Q: The target is large ribosomal subunit protein bL25, with this sequence: MFKFKAEVRKEHGKGASRRLRHAGQFPAIIYGGTEPAISVVLDHNQIFNIQEKPEFYSEVLTIEVDGKAVKAKVQAVQRHPFKPKLVHMDFVRV

The starting binder is a nanobody, numbered sequentially along its chain: QVQLVESGGGLVQAGGSLRLSCAASGRTDSIYIMGWFRQAPGKERDIVAAIEWDDGDTYYADSVKGRFTISRDNAKNTVYLQMNSLKPEDTAVYYCNADYDGGVYYGPYSSWGQGTQVTVSS

Here is the predicted structure of the unmutated complex.
């Protein structure tokens, strides 16, 4: 079972996304179910390492957002086309 | 949406040069990466070159390194492919591609131009 922390994202836009990625982070979003979508920030190297296991993309994940657990699955991933980097992820609540 | 318009293709003899252009219009503030792909008859569409929009880092396929140069003009929202020392094997339809930043833009991650034909005669 995969469990990791996410921070609620405070700044949006092109400059904010660039700064996150230069700081070793990347933006993501959690949506679906009855609650509003949550824009979050993830640690790049942590997620990159655990997502090397194929089960990351098929199993239900536990995402801790501000101390609260969210059960979700990966809905989409955006990868950099010529660098080994994650650009963005979508998670759908289960 | 971003619209992509390619130009600069044509017929050229082996050893010659061409310069392709791709002008982007619309929501260009969401562009993350632009690049060129090519598709020869009966083959899959393959990456040729790409450039990060803000940071300027580039990528080239091995088959074109040293012969092709990708560049951009931020003021014109335009990407270029300078193709030198052309070979018959470079004959293909060349497509411009733009990838959008998923952290900025909600929607499909990329757009494609309609393509421009490059034909290199021996």
């Amino acid at each position: 079972m995969f469990k990791f922390k996410a921070e609620v994202r405070k700044e949006h836009g092109k400059g904010a996304s660039r700064r996150l990625r230069h700081a070793g982070q990347f933006p993501a979003i959690i949506y679906g179910g009855t609650e509003p979508a949550i824009s979050v920030v993830l640690d790049h190297n942590q997620i990159f390492n655990i997502q090397e296991k194929p089960e990351f993309y098929s199993e239900v994940l536990t995402i801790e957002v501000d101390g609260k657990a969210v059960k979700a699955k990966v809905q989409a991933v955006q990868r950099h086309p010529f660098k080994p980097k994650l650009v963005h992820m979508d998670f759908v609540r289960v | 949406q971003v619209q992509l318009v390619e130009s600069g293709g044509g017929l050229v003899q082996a050893g010659g040069s061409l310069r392709l252009s791709c002008a982007a219009s619309g929501r260009t503030d969401s562009i993350y990466i632009m690049g060129w792909f090519r598709q020869a008859p009966g083959k899959e569409r393959d990456i040729v070159a790409a450039i990060e929009w803000d940071d300027g880092d580039t990528y080239y396929a091995d088959s074109v390194k040293g012969r092709f140069t990708i560049s951009r003009d931020n003021a014109k929202n335009t990407v270029y492919l300078q193709m030198n020392s052309l070979k018959p094997e470079d004959t293909a339809v060349y497509y411009c591609n733009a990838d959008y930043d998923g952290g900025v833009y909600y929607g499909p991650y990329s757009s494609w131009g309609q393509g421009t034909q490059v034909t290199v005669s021996s």

A: All structures and effects described here are computed, and none has been confirmed by experiment.

Q: What does Glu52Tyr do in the binder's CDR2? The glutamate hydrogen-bonds to target His80, lies against His80 and Phe82, and forms a salt bridge with Lys83.

A: The variant comes out far behind in the prediction and has no reliable pose. Tyrosine is bulkier and cannot form the salt bridge, so both size and charge may matter beside this target loop.

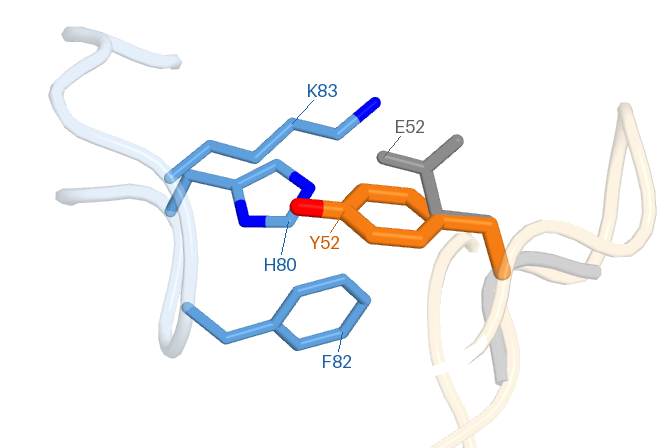
Glu52Tyr overlaid on the baseline pose near target His80, Phe82 and Lys83, with the old side chain gray, the new one orange and target residues blue. In every panel, a dashed line is a polar contact in that particular model; only those that persist from model to model count as bonds in the text.

Q: What about Tyr32Lys in CDR1, where the ring rests on target His80 and Val87?

A: The modelled interaction gets much weaker, and the binder's placement becomes uncertain. Lysine probably cannot replace the ring's broad packing surface, and it brings positive charge to an already basic face.

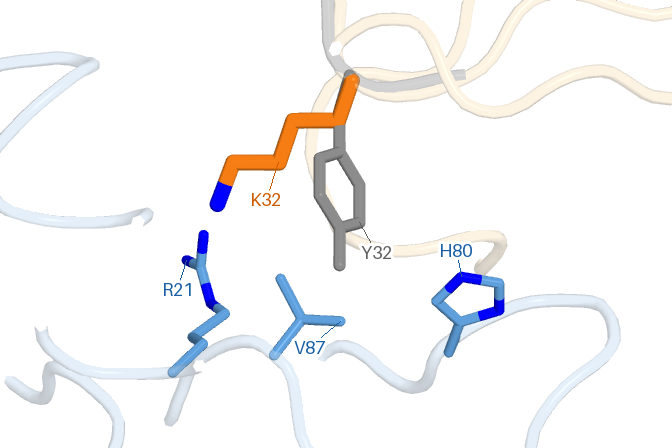
Tyr32Lys overlaid on the baseline pose, with target Arg21, His80 and Val87.

Q: Asp55 in CDR2 forms a salt bridge with Arg18 on a target helix. How does Asp55Leu fare?

A: The prediction is essentially unchanged, so the starting design remains the baseline. Leucine only grazes Arg18, which suggests that this salt bridge contributes little.

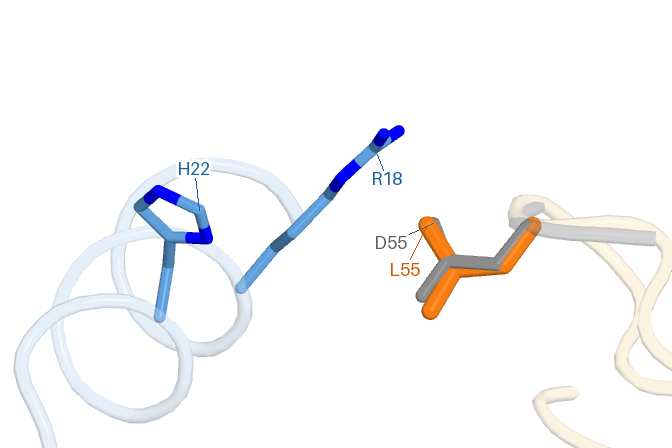
Asp55Leu beside target Arg18 and His22.

Q: Take Asp55Ile/Asp57Trp/Gly103His. The CDR2 aspartates pair with target Arg18 and Lys83 respectively, and the backbone of Gly103 in CDR3 hydrogen-bonds to target Arg9.

A: This combination underperforms badly in silico, with no dependable binding arrangement. It removes negative charge and adds bulk where glycine lies close to the target. Either could hurt, and the swaps cannot be judged separately.

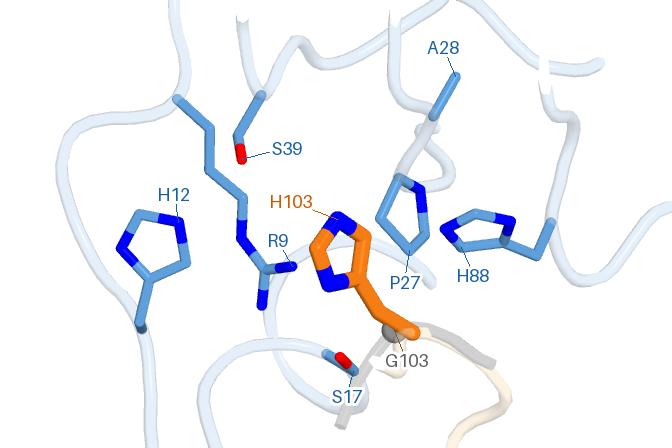
Gly103His among target residues including Arg9, Ser17, Pro27 and His88.

Q: And Ile51Arg/Asp55Glu/Gly102Leu? In CDR2, Ile51 has no lasting contact and Asp55 pairs with target Arg18. In CDR3, the Gly102 backbone hydrogen-bonds to target Gln78 and His88.

A: This is a better predicted binder, and it becomes the baseline with all three swaps. Arg51 just brushes target Phe82, Glu55 keeps the Arg18 bridge, and Leu102 packs against His88 in place of the backbone bonds. Binder Tyr106 also settles against target His88 and Asp90, hydrogen-bonding to the latter. Fuller coverage of the target's strands may explain the gain, though no single swap can take the credit.

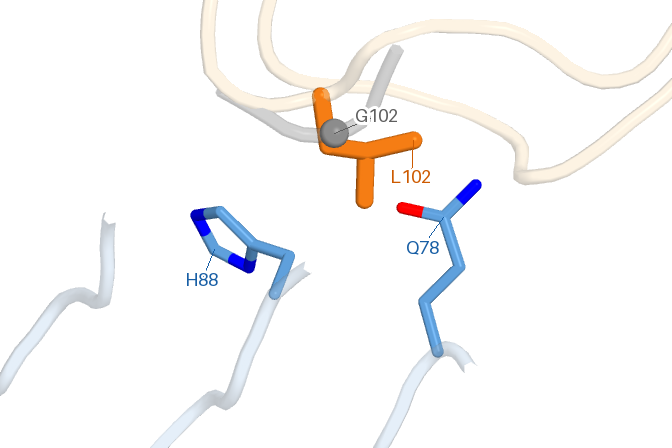
Gly102Leu next to target Gln78 and His88.

Q: Asp99 in CDR3 makes only glancing contact with target Pro81. What happens with Asp99Glu?

A: The predicted effect is positive, and Glu99 joins the baseline. It hydrogen-bonds to target Gln78, probably because the extra methylene lets the carboxylate reach. Binder Leu102 adds packing and a backbone hydrogen bond with Gln78, and Ile33 gains contact with target Phe82.

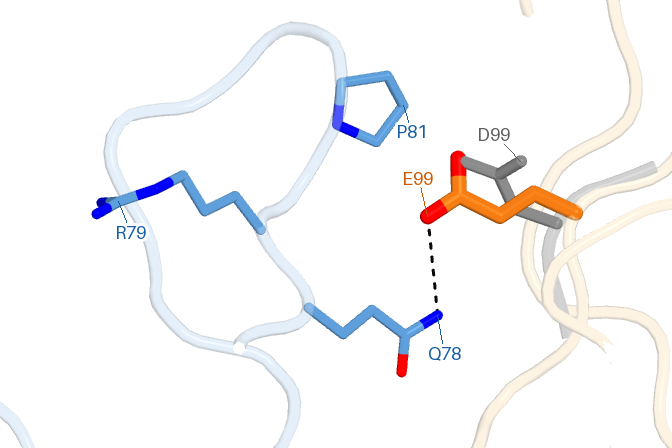
Asp99Glu with target Gln78, Arg79 and Pro81.

Q: How about Tyr109Asn, in CDR3, where the tyrosine leans on target Gln78?

A: It comes out ahead in the prediction and is carried into the baseline. Asn109 has no persistent target contact, and binder Ile33 loses touch with target His80, so the contacts do not explain the improvement.

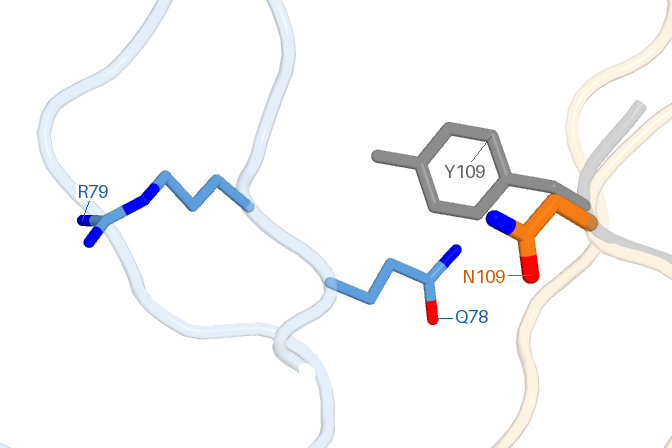
Tyr109Asn near target Gln78 and Arg79.

Q: Glu55Arg reverses the charge of the CDR2 residue paired with target Arg18. What follows?

A: The variant performs about the same in silico, and the baseline keeps Glu55. The bridge is gone, and Arg55 sits near the like charge of target Lys83. Together with the leucine result, this suggests a tolerant position.

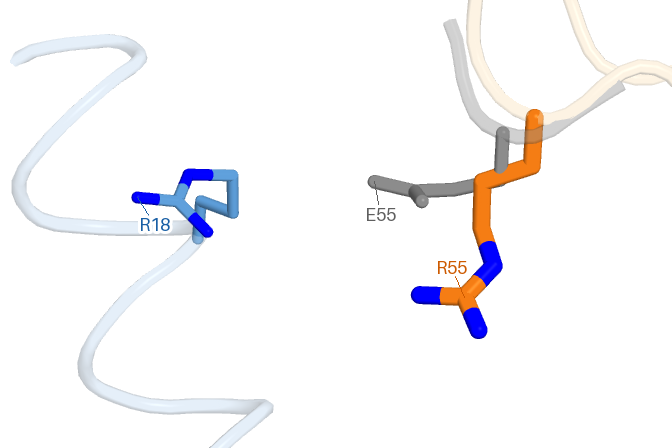
Glu55Arg with target Arg18.

Q: Consider Ile33Gln/Glu55Tyr/Leu102Ser. Ile33 in CDR1 rests on target Pro81, and Glu55 pairs with Arg18. Leu102 lies against target Gln78 and His88, with a backbone bond to Gln78.

A: The result is a far poorer predicted binder, without a trustworthy pose. Since position 55 accepts other changes, turning the nonpolar residues at 33 and 102 polar is the likelier cause, but neither swap is tested alone.

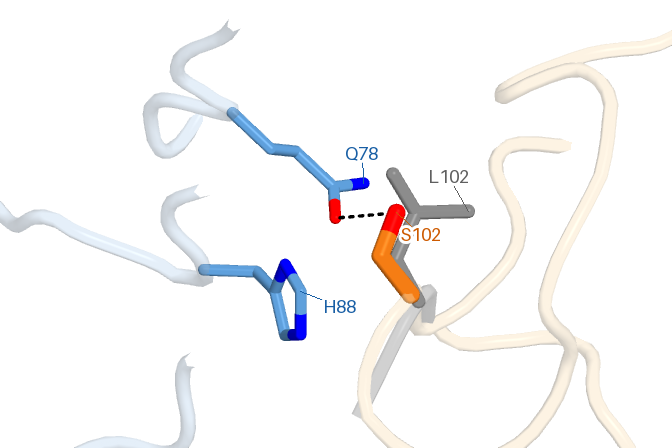
Leu102Ser beside target Gln78 and His88.

Q: What of Ile33Gly/Ala50Pro/Tyr106Arg? Ile33 touches target Pro81, and Ala50 in CDR2 touches Phe82. Tyr106 in CDR3 covers target Ile29, His88 and Asp90 and hydrogen-bonds to Asp90.

A: The predicted effect is strongly negative. The pose shifts, Gly33 and Arg106 make no stable contact, and binder Val104 leaves target Gly13, although Pro50 still meets Phe82. Lost packing on both the target's loop and its strands is a plausible cause, and proline may also strain the binder's backbone.

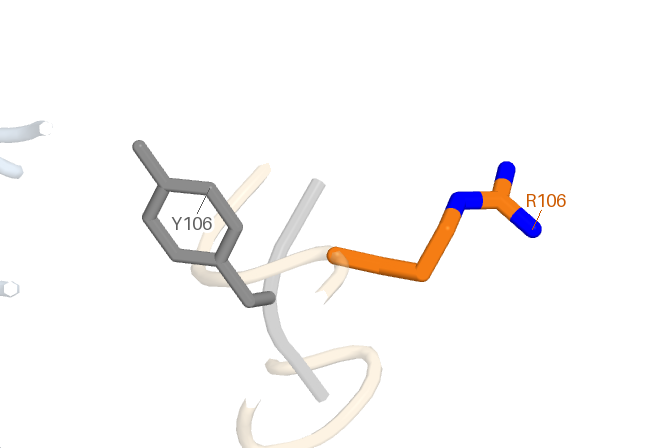
Tyr106Arg with the two binders overlaid and no target residue drawn.

Q: How does Ala50Gly/Glu99Met/Tyr100Met compare? Ala50 contacts target Phe82, while Glu99 and the backbone of its CDR3 neighbor Tyr100 hydrogen-bond to Gln78.

A: It falls far behind in the prediction. Met99 packs against target Gln78, Pro81 and Val87, but Gly50 scarcely reaches Phe82 and Met100 scarcely reaches Gln78. Binder Leu102 also lets go of Gln78, and Glu52 stops packing against His80. CDR1 picks up contacts with target Lys14, Arg21 and His80, but these apparently cannot replace the hydrogen bonding around Gln78.

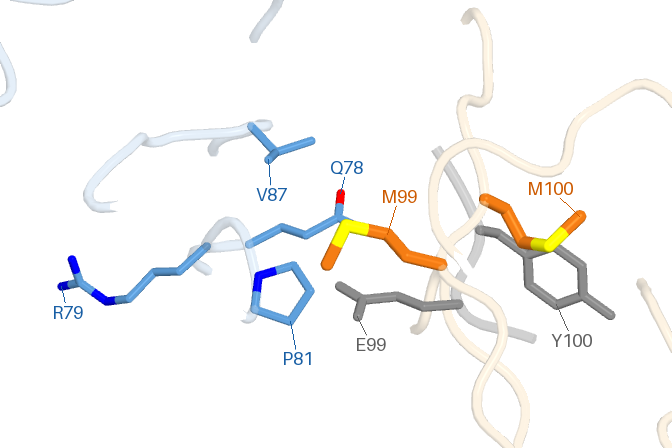
Glu99Met and Tyr100Met with target Gln78, Arg79, Pro81 and Val87.

Q: In the baseline, the backbone of Gly103 hydrogen-bonds to target Arg9 and Ser17. What does Gly103Thr do?

A: The modelled interaction weakens sharply. Threonine hydrogen-bonds to Ser17 and presses against target Pro27 and His88, but the Arg9 bond disappears. Binder Leu102 and Tyr106 come off His88, and Tyr106 loses its bond to Asp90, although CDR1 and Glu55 find new hydrogen bonds to target Lys14 and His22 respectively. A side chain here seems to displace CDR3, which would also fit the earlier variant containing His103.

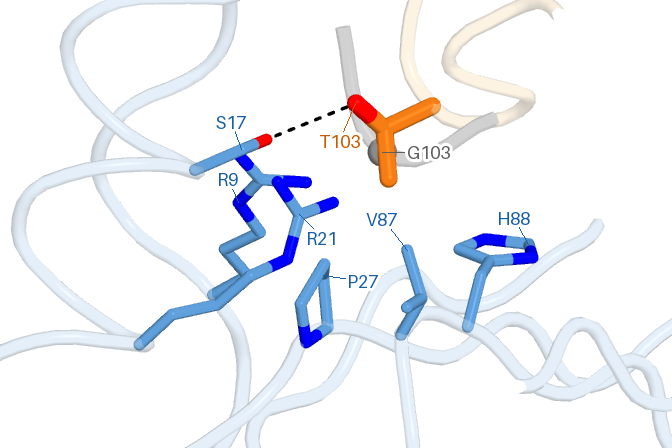
Gly103Thr among target Arg9, Ser17, Arg21, Pro27, Val87 and His88.

Q: And Tyr100Met by itself, given that Tyr100 meets target Gln78 through a backbone hydrogen bond?

A: It underperforms by a wide margin in silico. The backbone bond survives, yet binder Tyr106 loses its hold on target His88 and Asp90. The ring at 100 may therefore support the shape of CDR3, and its loss could also have contributed to the earlier result with Met100.

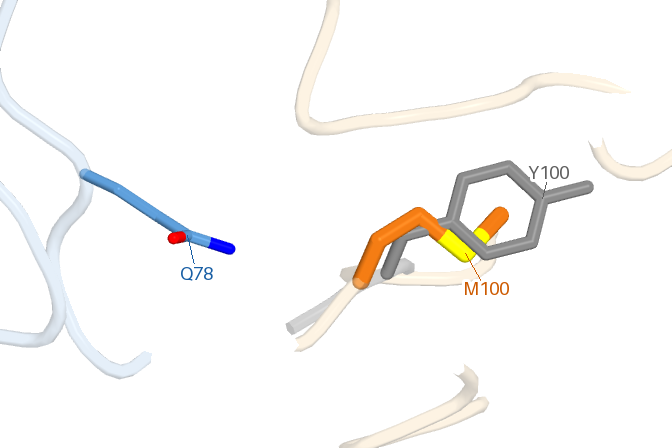
Tyr100Met beside target Gln78.

Q: Asp29 in CDR1 lightly brushes target Lys14. What is the effect of Asp29Val?

A: The predicted effect is neutral, and the baseline stays as it is. Valine packs against Lys14, but that contact may merely offset the loss of an acid near a positive charge.

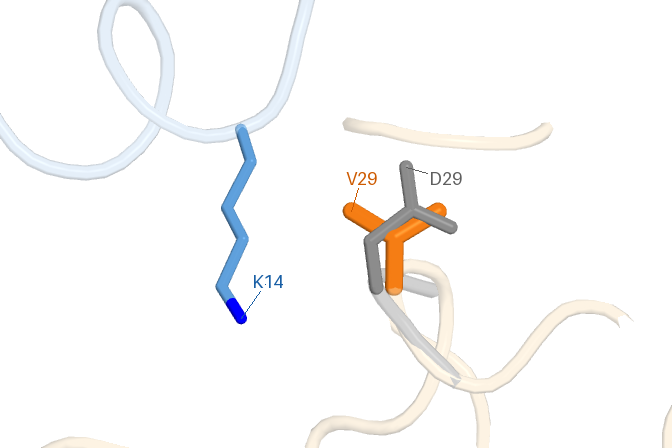
Asp29Val next to target Lys14.

Q: What about Asp101Leu in CDR3, where the aspartate forms a salt bridge with Arg21 on the target helix?

A: That makes a much poorer predicted binder. Leucine only skims target Ser17, Arg21, Gln78 and Val87, and binder Gly103 loses its bonds to Arg9 and Ser17. Binder Glu55 switches from Arg18 to Arg21, which evidently does not compensate. The Asp101 bridge probably helps hold CDR3 in position.

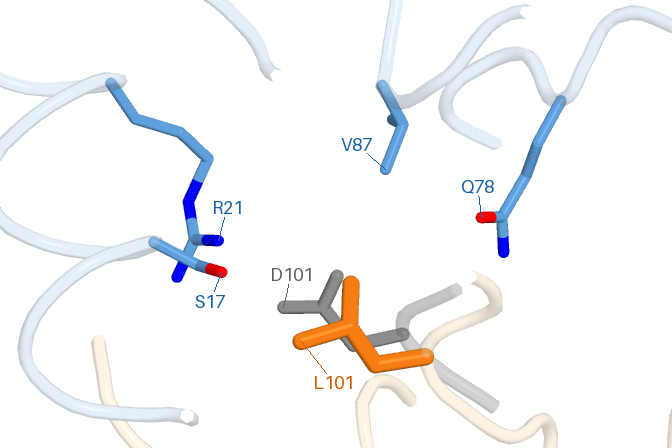
Asp101Leu with target Ser17, Arg21, Gln78 and Val87.

Q: Glu52 packs against and hydrogen-bonds to target His80, and it pairs with Lys83. How does Glu52Leu turn out?

A: The modelled interaction becomes far weaker. Leucine retains the His80 packing but can form neither polar interaction, and binder Asp57 stops packing against Lys83. With tyrosine also faring poorly, the missing carboxylate is a better explanation than bulk alone.

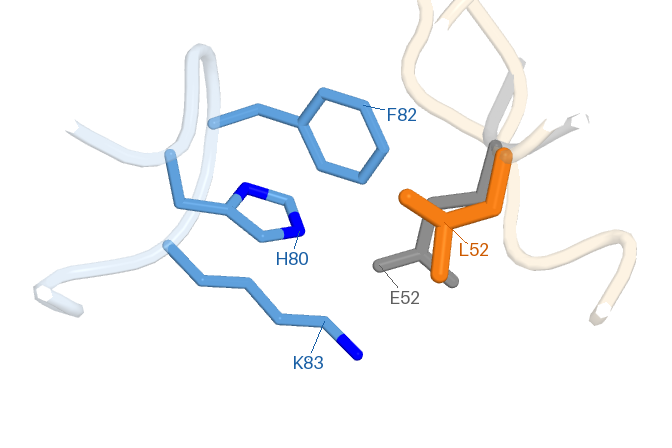
Glu52Leu near target His80, Phe82 and Lys83.

Q: What happens with Tyr32Met/Asp57Glu/Tyr100Ser? Tyr32 rests on target His80 and Val87, Asp57 packs and pairs with Lys83, and the Tyr100 backbone bonds to Gln78.

A: The variant ends up far behind in the prediction. Met32 keeps Val87 but trades His80 for Arg21, while Glu57 and Ser100 preserve their predecessors' contacts. Binder Leu102 detaches from Gln78, Asp54 takes over target Arg18 from Glu55, and Ile33 and Asp101 gain contacts with His80 and Ser17 respectively. Losing the tyrosines is the likely problem, since single swaps at each position also do badly, though their shares here are unknown.

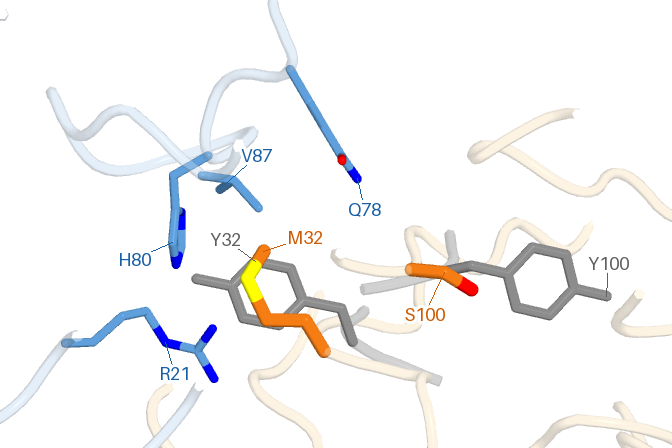
Tyr32Met and Tyr100Ser with target Arg21, Gln78, His80 and Val87.

Q: Which design is best overall?

A: It is the baseline carrying Ile51Arg/Asp55Glu/Asp99Glu/Gly102Leu/Tyr109Asn, which far outperforms the start in silico and has a confidently modelled interface. Its sequence is: QVQLVESGGGLVQAGGSLRLSCAASGRTDSIYIMGWFRQAPGKERDIVAAREWDEGDTYYADSVKGRFTISRDNAKNTVYLQMNSLKPEDTAVYYCNAEYDLGVYYGPNSSWGQGTQVTVSS

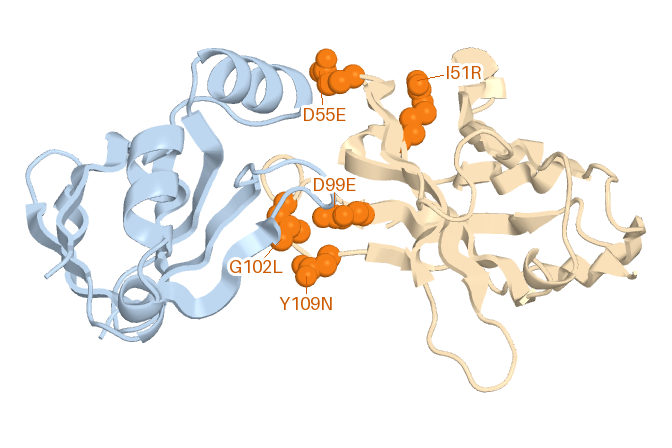
The whole final complex, with the target pale blue, the binder pale orange and side chains that differ from the start as orange spheres.

Q: What does this target want from a binder?

A: The predictions favor well-placed acids against its basic face, especially binder Glu52 at target His80 and Lys83, and Asp101 at Arg21. Glutamate at 99 is preferred to aspartate, apparently for its reach to target Gln78. Binder Asp54 and Asp57 also pair with target Lys14 and Lys83, though neither is tested alone.

They also favor aromatic and nonpolar packing: binder Tyr32 on target His80 and Val87, Leu102 on Gln78 and His88, and Tyr106 across Ile29, His88 and Asp90. Binder Ile33, Ala50 and Tyr59 cover target Pro81 and Phe82. Apart from Tyr32, the support for these comes from combined swaps or contacts alone. CDR3 appears to need Tyr100 for its shape and Gly103 for a close approach to target Arg9 and Ser17.

Positions 29 and 55 tolerate the single swaps tried, and 109 does better with asparagine than tyrosine. The changes to avoid, on these predictions, are removing the acid at 52 or 101, replacing the ring at 32 or 100, and adding a side chain at 103. New contacts alone are a poor guide, since several variants gain them while loosening CDR3 and come out far behind in the prediction.